Nanobody mutants against an acyl carrier protein from Cognatishimia

Target sequence: MTDNTSSVATWPEDLEPEKLDQIIAIIAKEGMVDIESVTPGATLESLSIASVDVVSILMAVEEDLGIYVPIDNELAAAKNLSEFIAKIASQGDGESDAGSPAAI

Starting nanobody, numbered sequentially rather than by an antibody scheme: EVQLQASGGGLVQAGGSLRLSCAASGSVRSIIYAAWYRQSPGKERELVAKSFREKTTYADSVKGRFTISNDAAKNTVDLQMNSLKPEDTAVYYCNAFILLDTGIGDPAEAVWGQGTQVTVSS

The predicted pose of the binder on its target:
Amino acid sequence: MTDNTSSVATWPEDLEPEKLDQIIAIIAKEGMVDIESVTPGATLESLSIASVDVVSILMAVEEDLGIYVPIDNELAAAKNLSEFIAKIASQGDGESDAGSPAAI
Amino acid sequence: EVQLQASGGGLVQAGGSLRLSCAASGSVRSIIYAAWYRQSPGKERELVAKSFREKTTYADSVKGRFTISNDAAKNTVDLQMNSLKPEDTAVYYCNAFILLDTGIGDPAEAVWGQGTQVTVSS
Repeated sequence: MTDNTSSVATWPEDLEPEKLDQIIAIIAKEGMVDIESVTPGATLESLSIASVDVVSILMAVEEDLGIYVPIDNELAAAKNLSEFIAKIASQGDGESDAGSPAAI
Repeated sequence: EVQLQASGGGLVQAGGSLRLSCAASGSVRSIIYAAWYRQSPGKERELVAKSFREKTTYADSVKGRFTISNDAAKNTVDLQMNSLKPEDTAVYYCNAFILLDTGIGDPAEAVWGQGTQVTVSS
């Protein structure tokens, strides 16, 4: 029986899988948690990742991936790791063409 | 609630030096991370230097000329700027991620200081 009674958070769908895996590994390493516990629905709080470790994660993301992520209060208040990773990835995706505005 | 106050800007001739200082005040337990950015007219804000623990990082255009330093006892982050060039002319902003001293957990806030103008004349 594979009953899942609640929606399961998922990773951002528009993120390259290799980059996603690298960020997940960085979170596990810098947050000092098991990589299996780094799930889309996990939170910085549930993993006991302190504010200092958030900075360590962002520094490692910049060093390893070349993505500079400014620290702001919205990033620190991400609801779960899926949202946290999405915010990080959006900083490195600066070359994407701006899509046409939705027709109104 | 915390604030950052940037100071030390001014007018200096090329080849000169300035020291910028960024002081944190309010419910400050410690500065976790600090950075200096700059913005020239018509350009986007760019990172100049950042500091986290014992790691420092500099933009290539300032390496060897600028030094960021953190004074935990004073809750300040300074940027020593030597061998200044006209291209260093900008408004300089400090930014920090500050651990709050509120007595409830250990929350932190990202804060920006007001800009301080640096003008380097030839």

All structures and changes in binding described here were computed, and none was measured.

Mutant 1. The starting design, as the first running best, received I32L in CDR1 and R53K in CDR2. I32 had packed against target S51, V52 and V55, while R53 had only grazed target V52, D53 and S56. The pair was predicted to be neutral and was not kept. L32 retained target S51 and V52 but lost V55, and K53 brushed V52 and S56. Both swaps preserved the side chain's chemical character, which probably explains the tolerance.

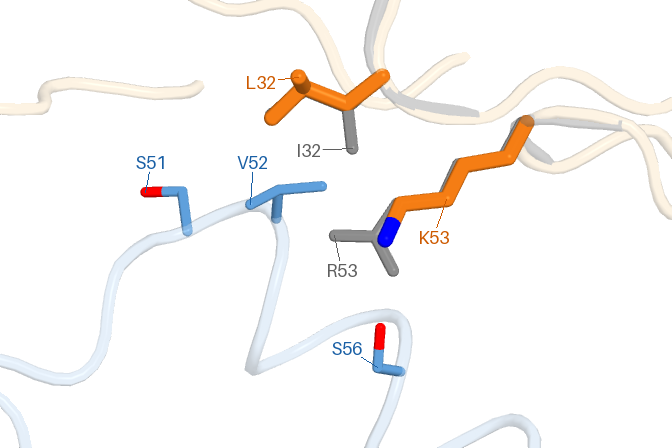
I32L and R53K by target S51, V52 and S56, with the old binder laid onto the new pose, old side chains gray, new ones orange and target residues blue. Each close-up shows one of several predicted models, with close polar atoms joined by dashes; the text goes by what most predictions agree on, which may be fewer bonds.

Mutant 2. I32M was combined with F52Y in CDR2, where F52 had lain across target V52, V55, S56 and M59. The modelled interface deteriorated sharply, and no reliable pose emerged. Methionine is more flexible than isoleucine, and tyrosine adds a hydroxyl that a largely nonpolar helix face might not accommodate. Either could have been responsible.

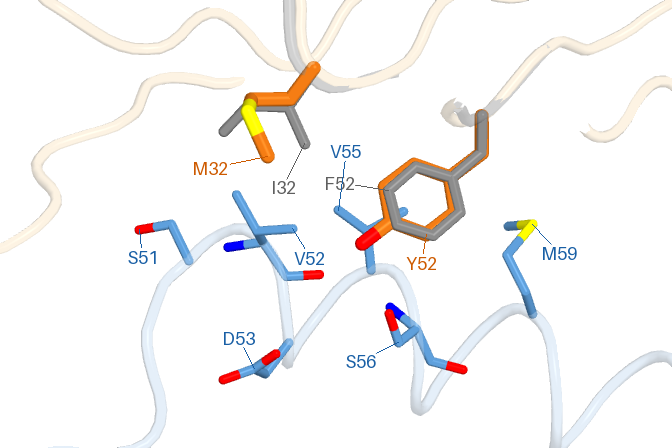
F52Y and I32M, laid onto the earlier design's pose, near target S51, V52, V55, S56 and M59.

Mutant 3. I32R and R53E altered the nanobody's nonpolar contact with target V52 and V55 and its light touch on D53. By the model, this mutant was far less likely to bind. It could not be placed with confidence. Plausibly, arginine put a charge against the valines, or glutamate was repelled by the target's acidic D53.

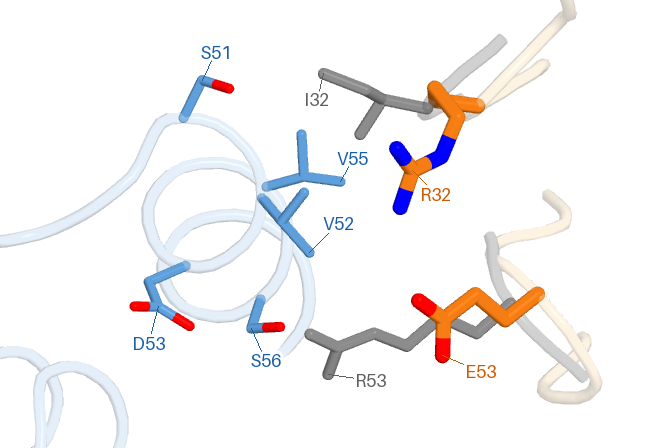
I32R and R53E with target S51, V52, D53, V55 and S56.

Mutant 4. Y33S, F52L and F97I replaced aromatic residues in each CDR. Y33 had packed on target V55, M59 and I71 and hydrogen-bonded to Y68. F52 had covered target V52, V55, S56 and M59, and F97 had met S51, V55, I71 and A76. The mutations were predicted to be strongly deleterious, leaving no dependable pose. All three rings had converged on target V55, so smaller side chains probably left that area poorly filled.

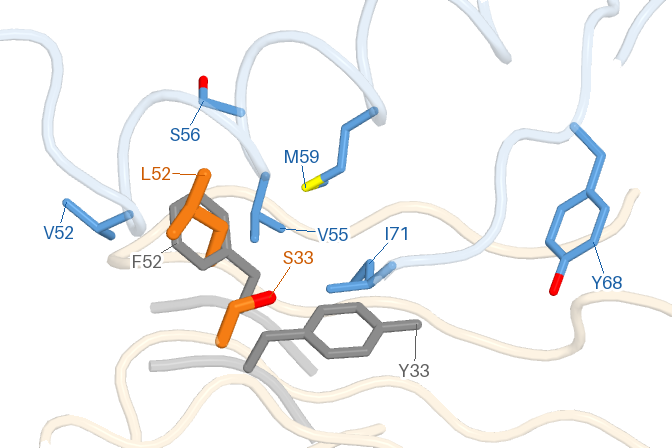
F52L and Y33S facing target V52, V55, S56, M59, Y68 and I71.

Mutant 5. The mutations were I32Y, K50W in CDR2 and A108T in CDR3. I32 had sat against target S51, V52 and V55, K50 had packed on M59 and formed a salt bridge with E62, and A108 had skimmed S51 and N73. Together they were predicted to diminish binding greatly, and the pose was unresolved. Tryptophan cannot form the salt bridge, and either new ring might have crowded the interface.

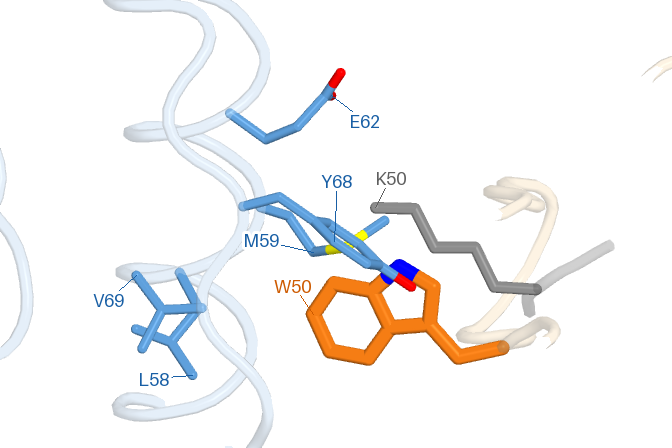
K50W among target L58, M59, E62, Y68 and V69.

Mutant 6. R53Y was paired with F97Y in CDR3. R53 had made glancing contact with target V52, D53 and S56, and F97 had rested on S51, V55, I71 and A76. The combination was predicted to be harmless but no help, so the starting design stayed the running best. Y53 packed on target V52, while Y97 held S51, V55 and I71 but not A76. Keeping a ring at binder position 97 apparently preserved most of its packing.

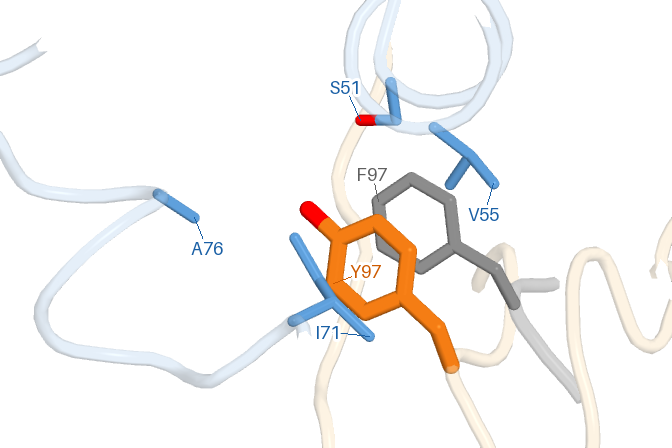
F97Y beside target S51, V55, I71 and A76.

Mutant 7. F97Y appeared again, with T57N in CDR2 and E109S in CDR3. F97 had packed on target S51, V55, I71 and A76, T57 had lacked any stable contact, and E109 had brushed target N73. The set was predicted to boost binding and became the running best. The new residues made the same contacts as the old, so contacts did not explain the gain. Removing a negative charge near the target's acidic D72 and E74 might have helped, but no mutation was tested alone.

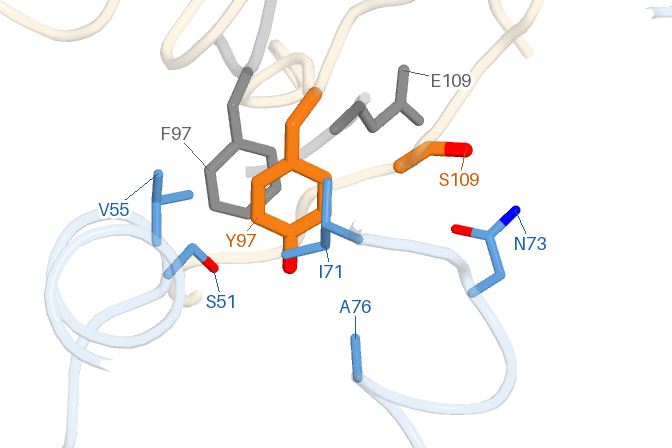
F97Y and E109S with target S51, V55, I71, N73 and A76.

Mutant 8. Y97F restored the original ring against target S51, V55, I71 and A76, and S109P replaced the serine that had grazed N73. The pair was predicted to be very harmful, and no credible pose was found. Since F97 had been workable in the starting design, proline was the likelier cause. It might have distorted the backbone next to binder A110, whose main chain had hydrogen-bonded to target N73.

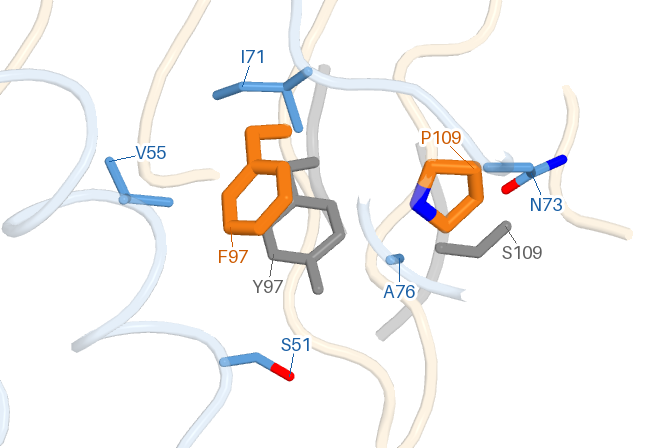
Y97F and S109P near target S51, V55, I71, N73 and A76.

Mutant 9. F52N and S109N replaced the ring on target V52, V55, S56 and M59 and the serine beside N73. The modelled interface deteriorated badly. N52 reached only target V55 and M59, while N109 still brushed N73. The pose shifted, costing binder Y33 its hydrogen bond to target Y68 and binder Y97 its contact with S51. A small polar amide was probably a poor substitute for a ring that had helped seat the nanobody on the helix.

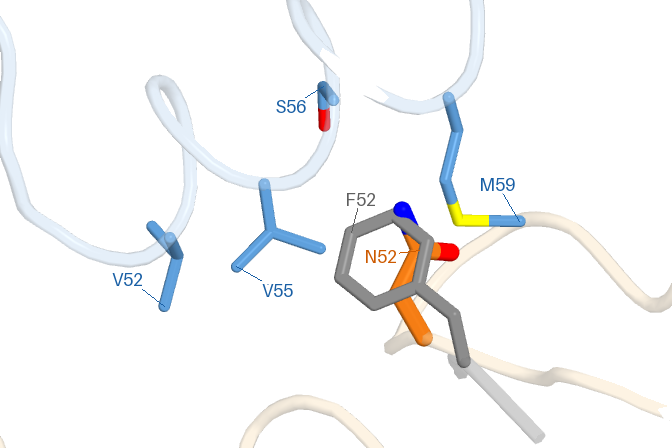
F52N opposite target V52, V55, S56 and M59.

Mutant 10. I32E and K50Y changed the isoleucine on target S51, V52 and V55 and the lysine on M59 and E62. The model rated this mutant much less likely to bind and did not settle on a pose. Glutamate would have brought a charge to a nonpolar patch, and tyrosine would have removed the positive partner of target E62. Both were plausible causes.

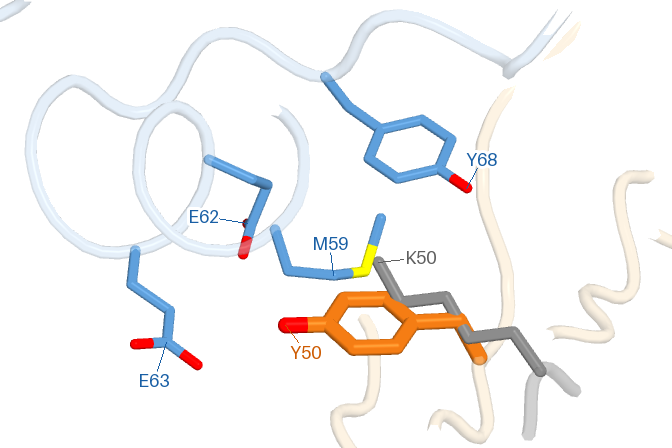
K50Y with target M59, E62, E63 and Y68.

Mutant 11. K50I, R53Y and Y97V were made together. K50 had engaged target M59 and E62, R53 had lightly touched V52, D53 and S56, and Y97 had covered S51, V55, I71 and A76. A steep drop in binding was predicted, with no trustworthy pose. R53Y had been tolerated in mutant 6, which pointed to the lost salt bridge, the shortened side chain at binder position 97, or both.

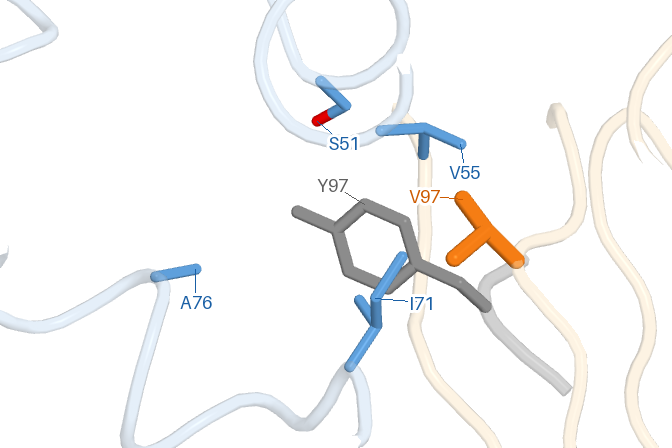
Y97V facing target S51, V55, I71 and A76.

Mutant 12. I32L and Y33G altered CDR1 neighbours that had together packed on target S51, V52, V55, M59 and I71, with Y33 also hydrogen-bonding to Y68. They were predicted to be highly deleterious, and the complex could not be modelled reliably. I32L had been tolerated in mutant 1, so Y33G was the likely cause. Glycine supplies neither the ring nor the hydroxyl, and it might also have loosened the loop.

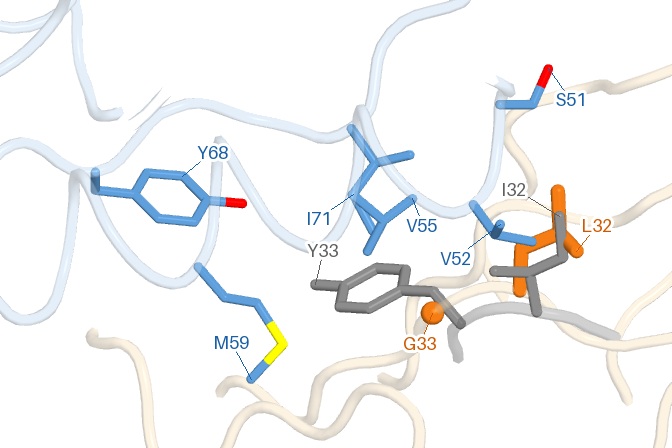
I32L and Y33G by target S51, V52, V55, M59, Y68 and I71.

Mutant 13. R53K was combined with G103P in CDR3. R53 had skimmed target V52, D53 and S56, and G103 had made no lasting contact. The modelled interface improved, and both mutations entered the running best. K53 grazed target V52 and S56, and P103 had no steady partner, so no new contact at either site accounted for the gain. Proline might have stiffened the loop in a useful shape, though its effect was not separated from that of R53K.

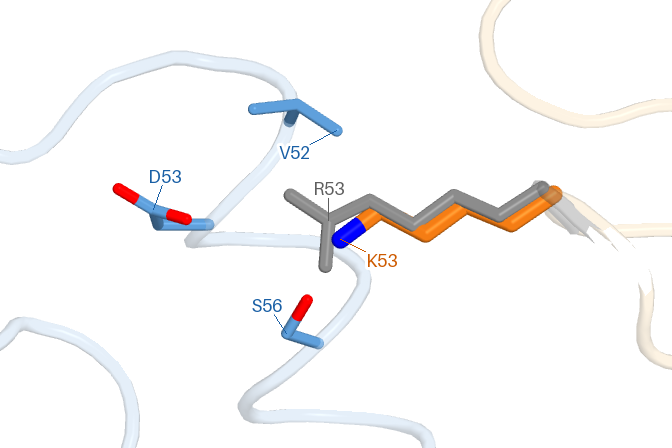
R53K next to target V52, D53 and S56.

Mutant 14. D106S and A110Q both fell in CDR3. D106 had packed on target A50 and made hydrogen bonds with S51 involving the backbone of each residue. A110 had packed on target D72 and hydrogen-bonded through its backbone to N73. The pair was predicted to diminish binding severely, and no firm pose remained. Serine might not reproduce the aspartate's bond to the target backbone, and glutamine might be too large for the alanine's space.

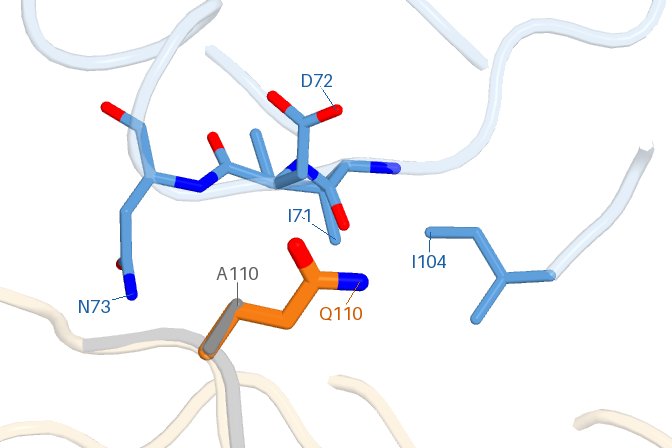
A110Q, laid onto the earlier design's pose, near target I71, D72, N73 and I104.

Mutant 15. D106N and A108P changed the aspartate held against target A50 and S51 and the alanine that had brushed S51 and N73. This mutant was far less likely to bind, by the model, and its placement was uncertain. Asparagine keeps the shape of aspartate but loses the charge that would favour a bond to a backbone NH. Alternatively, proline might have bent the loop away from its contacts.

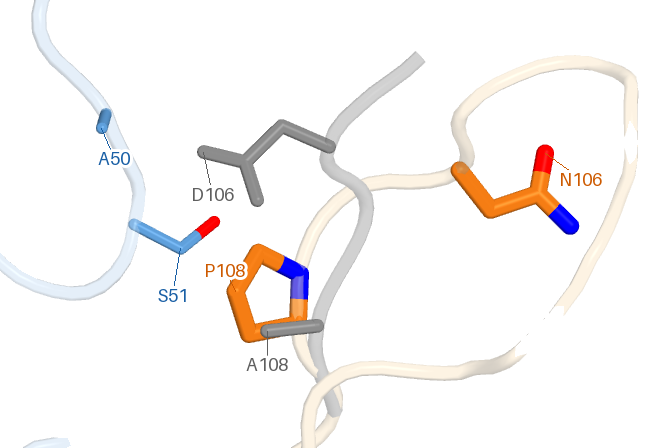
D106N and A108P, laid onto the earlier design's pose, beside target A50 and S51.

Mutant 16. F52N was paired with A110R. F52 had spanned target V52, V55, S56 and M59, and A110 had sat against D72 and N73. The mutations were predicted to be very harmful and yielded no convincing pose. F52N had also been part of the large loss in mutant 9, so it might have sufficed. Arginine's bulk could have added to the damage, despite the acidic target residues nearby.

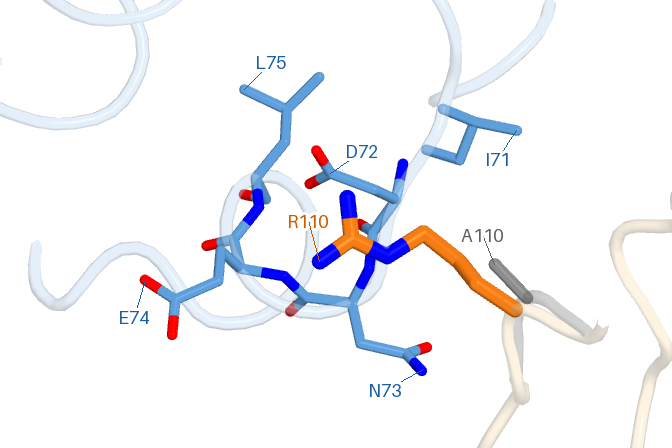
A110R, laid onto the earlier design's pose, with target I71, D72, N73, E74 and L75.

Mutant 17. K53R and Y97F reverted two earlier mutations. K53 had grazed target V52 and S56, and Y97 had by then been packing on S51, V55 and I71. The reversal was predicted to be deleterious, though less so than the previous losses. Both restored residues made the same contacts, but binder W112 lost its packing on target I104. The result suggested that K53, Y97 or both were useful in this background, for reasons the local contacts did not reveal.

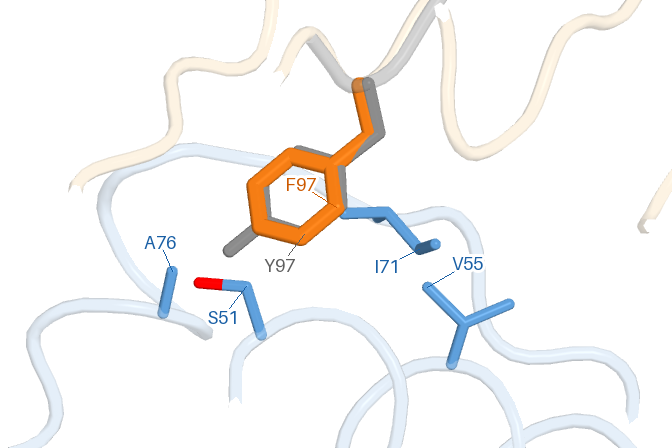
Y97F against target S51, V55, I71 and A76.

Mutant 18. Y97R and S109R replaced the ring on target S51, V55 and I71 and the serine near N73. The modelled interface deteriorated greatly, and the nanobody took a different pose. R97 packed on target M59 and Y68, formed a salt bridge with E62 and hydrogen-bonded to the backbone of V69, while R109 had no stable contact. The charged side chain probably suited the original nonpolar site poorly, and the new polar bonds did not compensate.

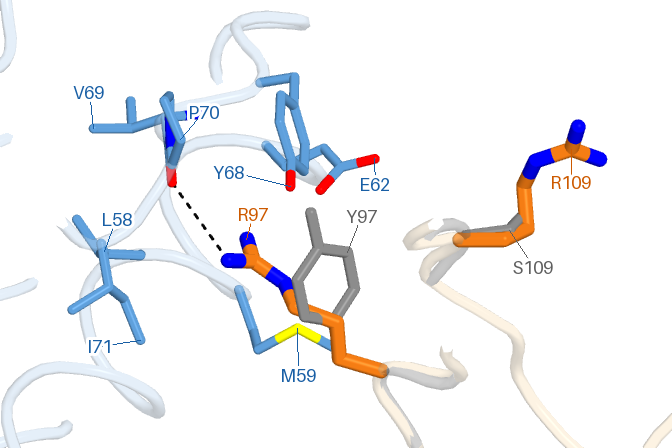
Y97R and S109R, with the old binder laid onto the new pose, by target M59, E62, Y68, V69 and I71.

Mutant 19. T56R and Y58S changed CDR2 residues that had made no steady contact with the target. The pair was predicted to be beneficial and became the running best. R56 still had no regular partner, while S58 lightly touched target I104, the last residue of the chain. Binder L47 gained packing on I104 as W112 lost it. The smaller serine might have made room for the target's tail, or arginine might have complemented the target's overall negative charge.

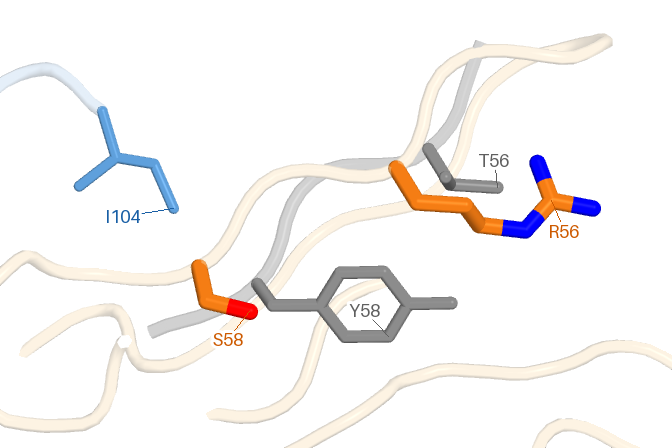
Y58S and T56R with target I104.

Mutant 19 was the best design overall, carrying R53K, T56R, T57N, Y58S, F97Y, G103P and E109S. It was predicted to bind far better than the starting nanobody, although its modelled interface was only moderately confident.

Final sequence: EVQLQASGGGLVQAGGSLRLSCAASGSVRSIIYAAWYRQSPGKERELVAKSFKEKRNSADSVKGRFTISNDAAKNTVDLQMNSLKPEDTAVYYCNAYILLDTPIGDPASAVWGQGTQVTVSS

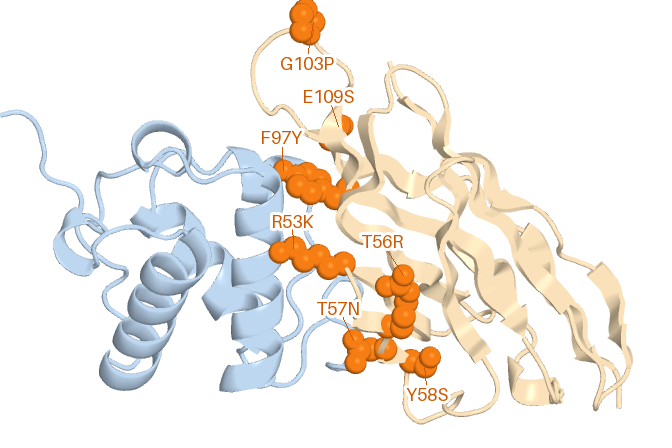
The whole final complex, with the target pale blue, the binder pale orange and side chains that differ from the start shown as orange spheres.

The predictions favoured nonpolar cover for the target patch formed by V52, V55, M59 and I71. On the binder, that meant isoleucine or leucine at 32, tyrosine at 33, phenylalanine at 52 and an aromatic ring at 97, where the best designs had tyrosine. Polar contacts surrounded this core. Binder Y33 and Y37 hydrogen-bonded to target Y68, and K50 formed a salt bridge with target E62. In CDR3, D106 held target A50 and S51, and the small A110 sat against target D72 and N73.

The predicted gains came from sets of mutations that kept this core and mostly altered its edges, where positions such as 53, 56, 57, 58 and 103 accepted change. In the final model, binder L47, K50 and N57 also packed on target I104, though contacts with a chain end deserve caution.

The predictions argued against shrinking the core aromatics, putting charges at binder positions 32 or 97, replacing K50 or D106, enlarging A110, and placing proline at 108 or 109. Because every mutant carried more than one mutation, these preferences were inferred from combinations and were not established for any single position.